# Side-chain swaps in a nanobody against an actinomycete transcriptional regulator

The target is a transcriptional regulator from Actinomycetes, or possibly one domain of it: MAETTTVPAPVADRLLDGLASSIGERGYRDTTVADVVRHARTSKRTFYQQFAGKDECLIELLRRNNADLIAAIAAAVDPDADWQAQIRQAVDAYIEHIDSRAAITLCWIREAPALGAVARPLHRQVMAELTELLVTLTGSAGFRRAGLAPVTPPLALILLGGLRELTALFVEDGRDVQGLAEPAVTAATALVGAR

The starting binder is a 120-residue nanobody: DVQLVESGGGLVQPGGSLRLSCAASGDISSIFLIGWYRQAPGKQRELVATILRSGSIYYADSVKGRFTISRDNAKNTVYLQMNSLRPEDTAVYYCNAFVIRGPAGYVRYWGQGTLVTVSS

Predicted starting complex, target first:
């Protein structure tokens, strides 16, 4: 897409929603194009007009999901709040995001890596954006008045990696993702504050 | 600094359309994301739509399928095409930029707001 974007086709969005529904019902691996179009209330012909296959549909669904996550975290964090409150705000936004999207989140963590070259550009983009967000958020007024420098990109990656693994384990075990809050806040506070 | 100027608001009947514009100027290379918030009378300001620097797009559920955000980098302008407008879309619409300030921080810039009224 060039610097000016066009209006997305409504049928493409319906297909992304259909894929999301099927992932929630049976998981990505067991989802077929027939399942996607059933949930989207359209046809396989329409699907193949929009996507080459379910993997390409998944990439666009995950791109949308990551943009939603970044926007939610950025909107939730008050840069003038105390740094511990900002960590809580970010974690709460993350948990709220995954609470309604647990299956898609698990798919991002466990299934997308198996797609290899198809998913590699998206993975690079998402990790760079999330890393930049964390570095940026930890440089706010609340962190500066506490004498804290922004996290480095390697430390941001360590925090993101730990959180994604813990999230995957909770979702795989059928545990309430609200239980992620205290471990995530504790770990983020310790990692950011120890510097 | 970044300056944001909104335009395009007005009175429209239910089911109608409007296009809002947000012209950005100043140190715009540091904008990480830019988008639209709205505030209805007596309500808190809510996020409507954003575009990340990468081009990735977010929409609030209440506007998905009806609103389209787009960006013209040659004009440094972000647009919000609002279709199928409803009375509950009545609000002051604000452009907002999340701007990275060097290695240590960020700032949000707000436009002045543009009023959208949806009424028969």
């Amino acid at each position: 897409m060039a610097e000016t974007t066009t209006v997305p086709a409504p049928v493409a969005d319906r297909l992304l929603d259909g894929l999301a529904s099927s992932i929630g019902e049976r998981g990505y691996r067991d989802t077929t194009v027939a399942d996607v179009v059933r949930h989207a209330r359209t046809s396989k012909r329409t699907f193949y007009q929009q996507f080459a296959g379910k993997d390409e549909c998944l990439i666009e669904l995950l791109r949308r999901n990551n943009a939603d996550l970044i926007a939610a975290i950025a909107a939730a964090v008050d840069p003038d709040a105390d740094w511990q409150a900002q960590i809580r705000q970010a974690v709460d936004a993350y948990i709220e995001h995954i609470d309604s999207r647990a299956a898609i989140t698990l798919c991002w963590i466990r299934e997308a890596p198996a797609l290899g070259a198809v998913a590699r550009p998206l993975h690079r983009q998402v990790m760079a954006e999330l890393t930049e967000l964390l570095v940026t958020l930890t440089g706010s007024a609340g962190f500066r008045r506490a004498g804290l420098a922004p996290v480095t990109p390697p430390l941001a990656l360590i925090l993101l990696g730990g959180l994604r693994e813990l999230t995957a384990l909770f979702v795989e075990d059928g545990r309430d993702v609200q239980g992620l809050a205290e471990p995530a806040v504790t770990a983020a506070t310790a990692l950011v504050g120890a510097r | 600094d970044v300056q944001l100027v909104e335009s395009g608001g007005g009175l429209v009947q239910p089911g109608g359309s409007l296009r809002l514009s947000c012209a950005a100027s100043g140190d715009i290379s540091s904008i990480f994301l830019i988008g639209w918030y709205r505030q209805a009378p007596g309500k808190q300001r809510e996020l409507v739509a954003t575009i990340l620097r990468s081009g990735s797009i977010y929409y609030a559920d209440s506007v998905k399928g009806r609103f389209t955000i787009s960006r013209d980098n040659a004009k440094n302008t972000v647009y919000l095409q609002m279709n199928s407008l409803r009375p509950e879309d009545t609000a002051v619409y604000y452009c907002n930029a999340f701007v990275i300030r060097g290695p240590a921080g960020y700032v949000r810039y707000w436009g002045q707001g543009t009023l959208v009224t949806v009424s028969s």

The site is largely helical. One stretch of the target presents Ala67, Ile70, Ala71, Ala74 and Ala75, while another sets the acidic Glu129 and Glu132 beside Leu133, Thr136 and Leu137. Loops contribute Pro79 and Ser140.

All structures here are computed models, and every effect on binding is a prediction made by scoring them. Numbering runs sequentially along each chain and follows no antibody scheme. Each variant is built on the template, the best design so far, and compared with it. The first template is the starting nanobody, which has no reliable placement on the target.

## R108Q

Swapping Arg108 in CDR3 for glutamine is expected to hurt. A positive charge gives way to a neutral amide, but neither design docks convincingly, so contacts cannot explain the result.

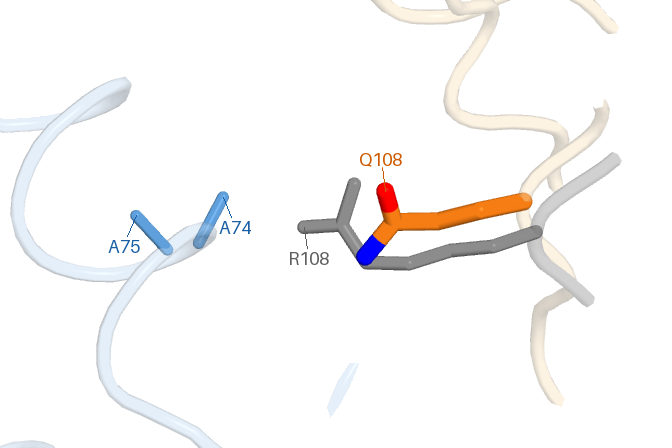
R108Q near target Ala74 and Ala75, with the old side chain gray, the new one orange and target residues blue. Here and below, any dashes link polar atoms that lie close in one sampled model; the text goes by what most predictions agree on, which may be fewer bonds.

## L52D

L52D, in CDR2, is inferior by the score. Aspartate is costlier to bury than leucine, which may matter, although both placements are too uncertain to tell.

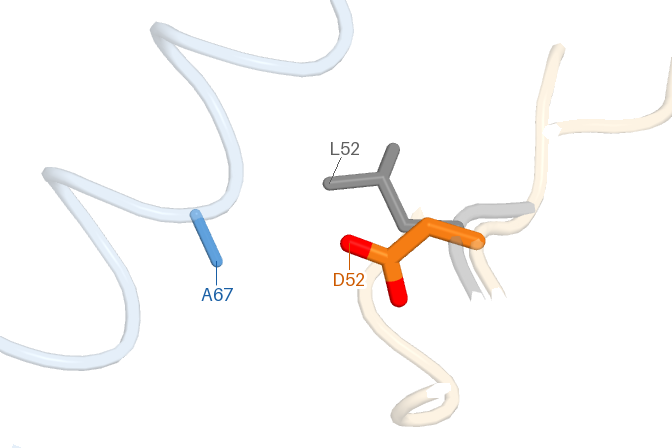
L52D beside target Ala67, with the old binder laid onto the new pose.

## A104W

Tryptophan in place of CDR3 Ala104 is predicted to hurt. The swap adds considerable bulk, but without a settled pose the cause remains open.

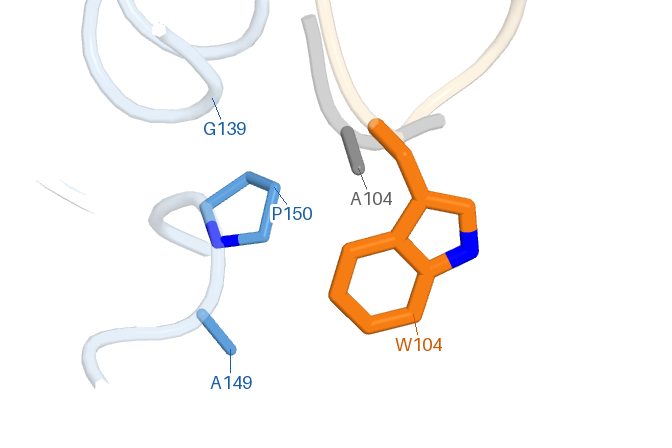
A104W with target Gly139, Ala149 and Pro150.

## R53H

By the score, the CDR2 swap R53H is inferior, and Arg53 stays. Histidine is shorter than arginine and mostly neutral, so it may suit an acidic surface less well. Neither model is dependable enough to confirm this.

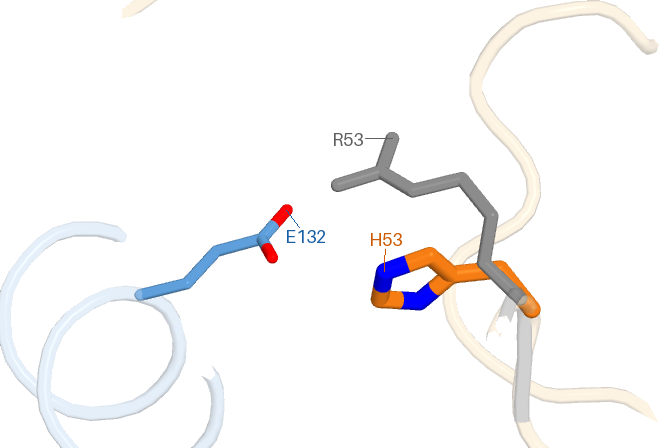
R53H near target Glu132.

## R108H

Histidine at CDR3 position 108 is superior by the score. The nanobody now takes a credible pose, with His108 hydrogen-bonded to the backbone of target Ala74. Arginine and glutamine can also donate hydrogen bonds, so the advantage probably lies in the reach and shape of the compact ring. This variant becomes the template.

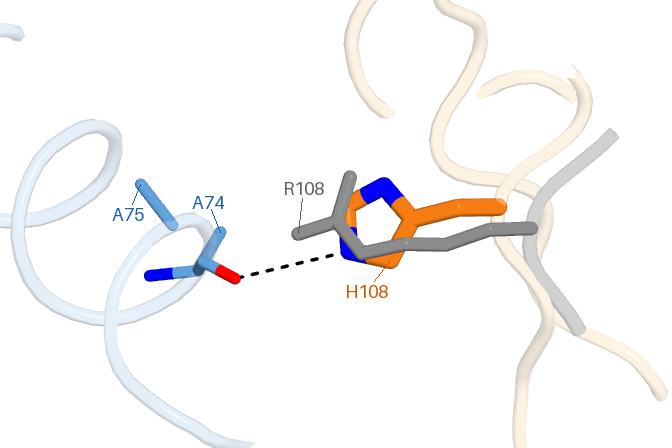
R108H with target Ala74 and Ala75.

## Y59F

Removing the hydroxyl of CDR2 Tyr59 is expected to hurt. The tyrosine has no persistent contact with the target, yet with phenylalanine the pose becomes uncertain. The interface offers no direct explanation.

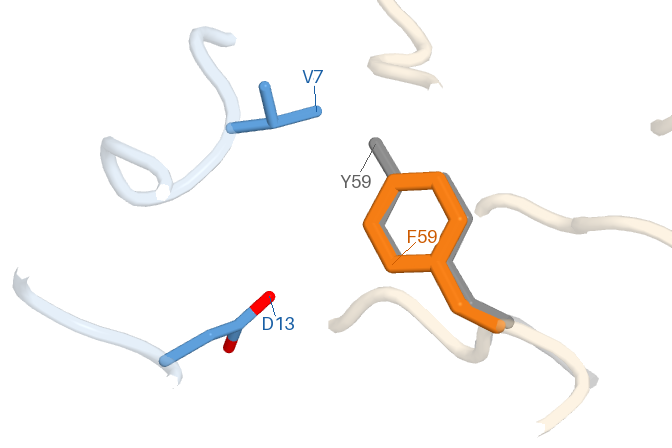
Y59F with target Val7 and Asp13.

## G105W

The CDR3 variant G105W is far inferior by the score. Gly105 only grazes target Thr136, Gly139 and Ser140, and with tryptophan the nanobody loses its defined placement. There may be no room for an indole, or the loop may need backbone angles that favor glycine.

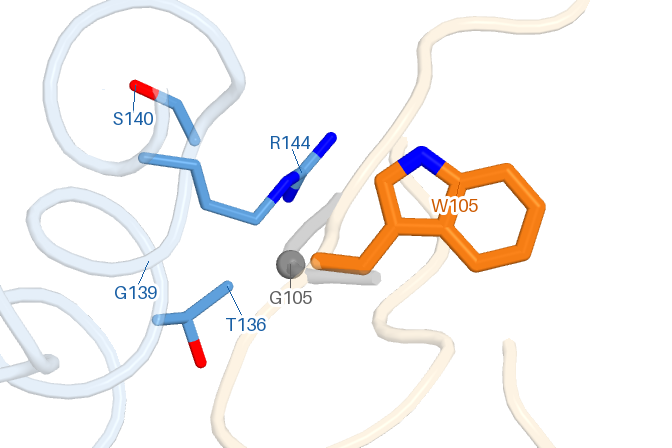
G105W among target Thr136, Gly139, Ser140 and Arg144.

## R101L

Replacing CDR3 Arg101 with leucine is expected to help. Neither side chain holds a contact with the target. Elsewhere, binder Phe98 gains packing against target Leu137, and the backbone of binder Ala104 gains a hydrogen bond to target Arg144, suggesting an indirect effect on how the loop sits. R101L joins R108H in the template.

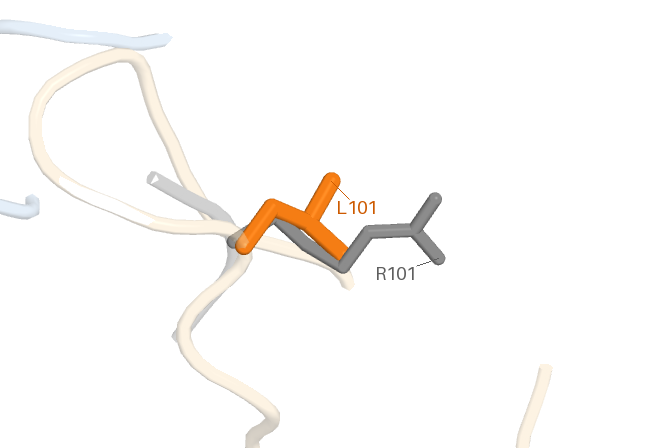
R101L, with no target residue close enough to draw.

## Y58F

Y58F, in CDR2, leaves the score essentially level. Either ring rests against target Asp68 and Ala71, so the hydroxyl appears dispensable. The template keeps Tyr58.

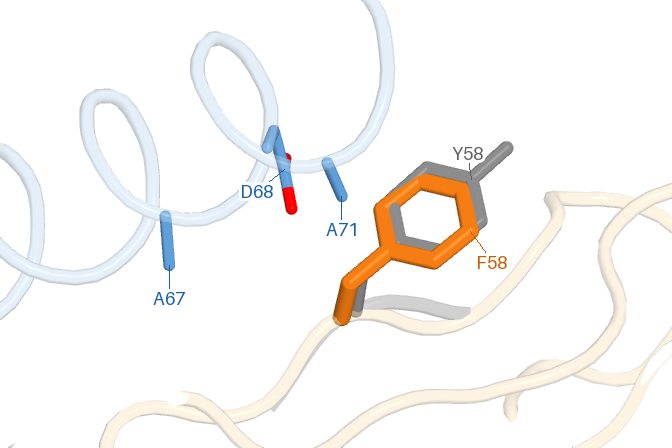
Y58F beside target Ala67, Asp68 and Ala71.

## S54G

Glycine in place of CDR2 Ser54 is inferior by the score. The serine lies against target Gln125 and hydrogen-bonds to Glu129, and glycine maintains neither contact. A small hydroxyl donor seems well matched to this acidic part of the helix.

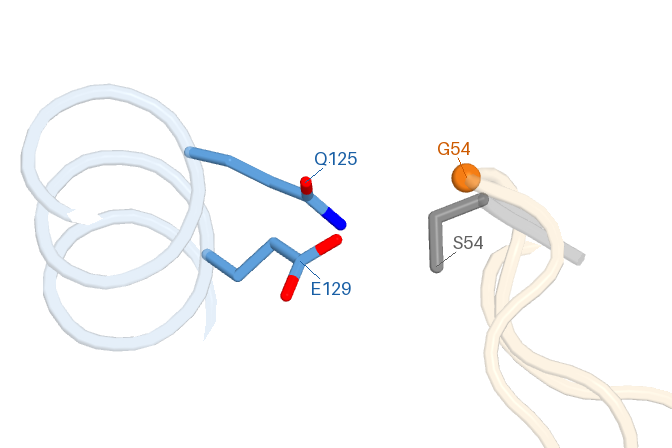
S54G with target Gln125 and Glu129.

## L33A

Trimming CDR1 Leu33 to alanine is predicted to hurt greatly. The leucine only brushes target Ala74, yet without it no reliable pose remains. So light a contact hardly explains the loss, and Leu33 may also support the neighboring binding loops.

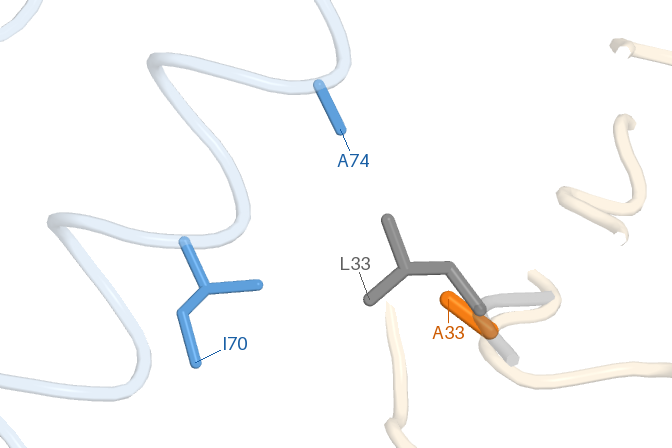
L33A near target Ile70 and Ala74, with the variant laid onto the earlier design's pose.

## Y106P

Proline in place of CDR3 Tyr106 is far superior by the score. Both residues meet target Pro79, Thr136, Leu137 and Ser140. Binder His108 gains packing against target Pro79, and binder Ser70 against target Thr5, while binder Phe98 loses contact with target Thr136 and Leu137.

These exchanges do not obviously account for so large a gain. Proline restricts the backbone, so it may hold CDR3 in a shape that fits the site. Y106P is carried forward.

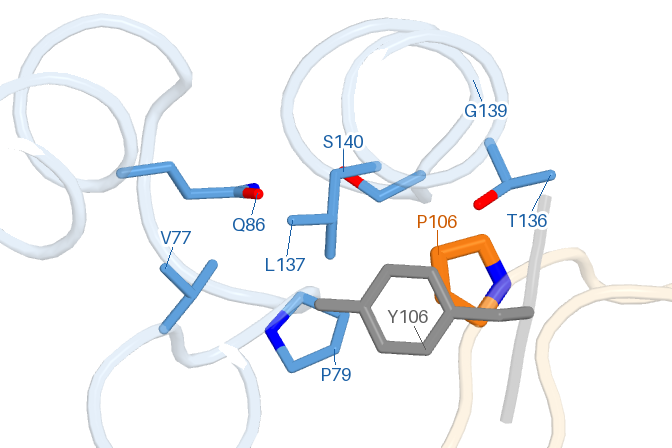
Y106P among target residues including Pro79, Thr136, Leu137 and Ser140.

## L33V

Valine at CDR1 position 33 is far inferior by the score. Leucine skims target Ala71 and Ala74, whereas valine skims only Ala74. Binder Phe32 picks up target Leu133, and binder Ser70 loses target Thr5. Since alanine also fares poorly, leucine's length probably matters in addition to its hydrophobicity.

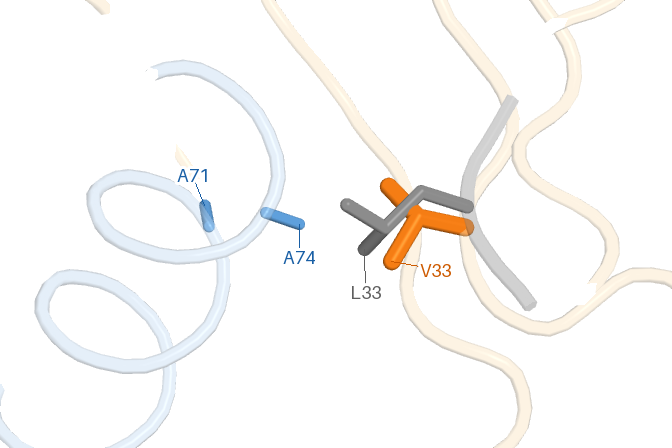
L33V beside target Ala71 and Ala74.

## H108L

Exchanging CDR3 His108 for leucine is expected to hurt badly. Histidine bonds to the backbone of target Ala74 and leans on Pro79, while the leucine variant cannot be placed with confidence. Leucine's side chain cannot hydrogen-bond, and the arginine and glutamine results suggest that polarity and ring shape are needed together.

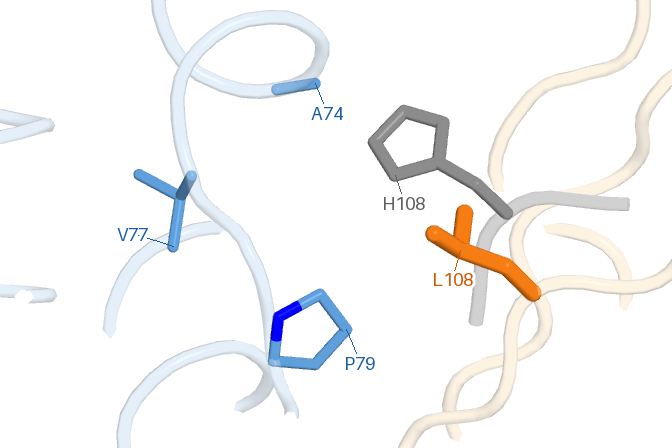
H108L with target Ala74, Val77 and Pro79.

## L52M

By the score, methionine at CDR2 position 52 is far inferior. It keeps leucine's packing against target Ala67 and Ile70 and also reaches Glu129, so no lost contact explains the drop. Taken with L52D, this suggests a preference for a branched, nonpolar side chain.

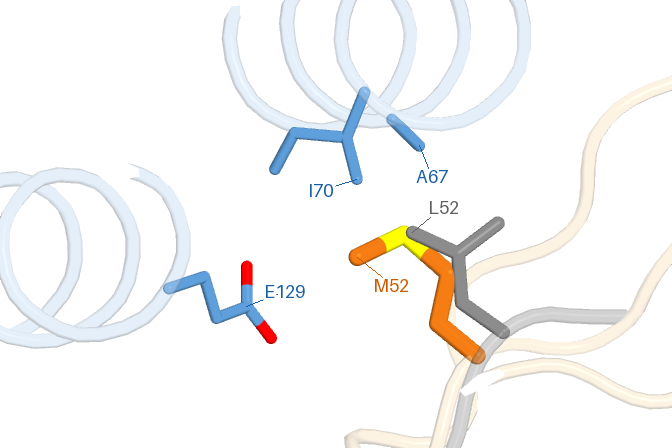
L52M with target Ala67, Ile70 and Glu129.

## G102R

G102R, in CDR3, is expected to help and enters the template. Neither residue steadily touches the target, but the pose shifts. Binder Phe32 gains packing against target Glu129 and Glu132, and binder Leu33 against target Ile70. In exchange, binder Ser70 leaves target Thr5, binder Ile100 leaves target Thr136, and binder Ala104 loses its backbone bond to target Arg144. The benefit may come from the closer seating of CDR1.

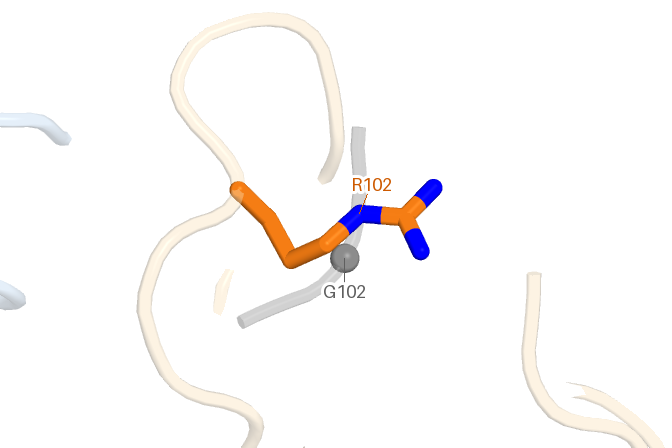
G102R, with no target residue near enough to be shown.

## The resulting design

The best design combines R101L, G102R, Y106P and R108H. It is far superior to the start by the score, and its interface is predicted with confidence.

Final sequence: DVQLVESGGGLVQPGGSLRLSCAASGDISSIFLIGWYRQAPGKQRELVATILRSGSIYYADSVKGRFTISRDNAKNTVYLQMNSLRPEDTAVYYCNAFVILRPAGPVHYWGQGTLVTVSS

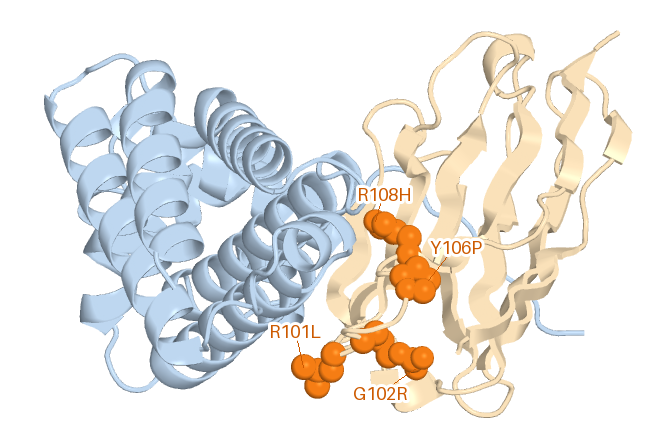
The whole final complex, with the target pale blue, the binder pale orange and side chains that differ from the start as orange spheres.

## What this target wants from a binder

The predictions favor nonpolar and aromatic cover for the target's alanine-rich helix, supplied by binder Phe32, Leu33, Leu52 and Tyr58, along with framework Tyr37 and Leu47. In the final model, binder Phe98 spans target Ala74 and Leu133 and again meets Thr136 and Leu137, while binder Val107 lies against target Pro79, Thr136 and Ser140.

The modelled polar anchors are binder Arg53, in a salt bridge with target Glu132; binder Ser54, hydrogen-bonded to target Glu129; and binder His108, bonded to the backbone of target Ala74. Within CDR3, the predictions also favor Leu101, Arg102 and Pro106, apparently through loop shape and seating.

On the binder, they argue against shortening Leu33, replacing Leu52 with aspartate or methionine, giving up the polar anchors, removing the Tyr59 hydroxyl, or placing tryptophan at 104 or 105. At positions 33 and 52, even the conservative swaps carry a large predicted cost, so leucine is the favored side chain at both.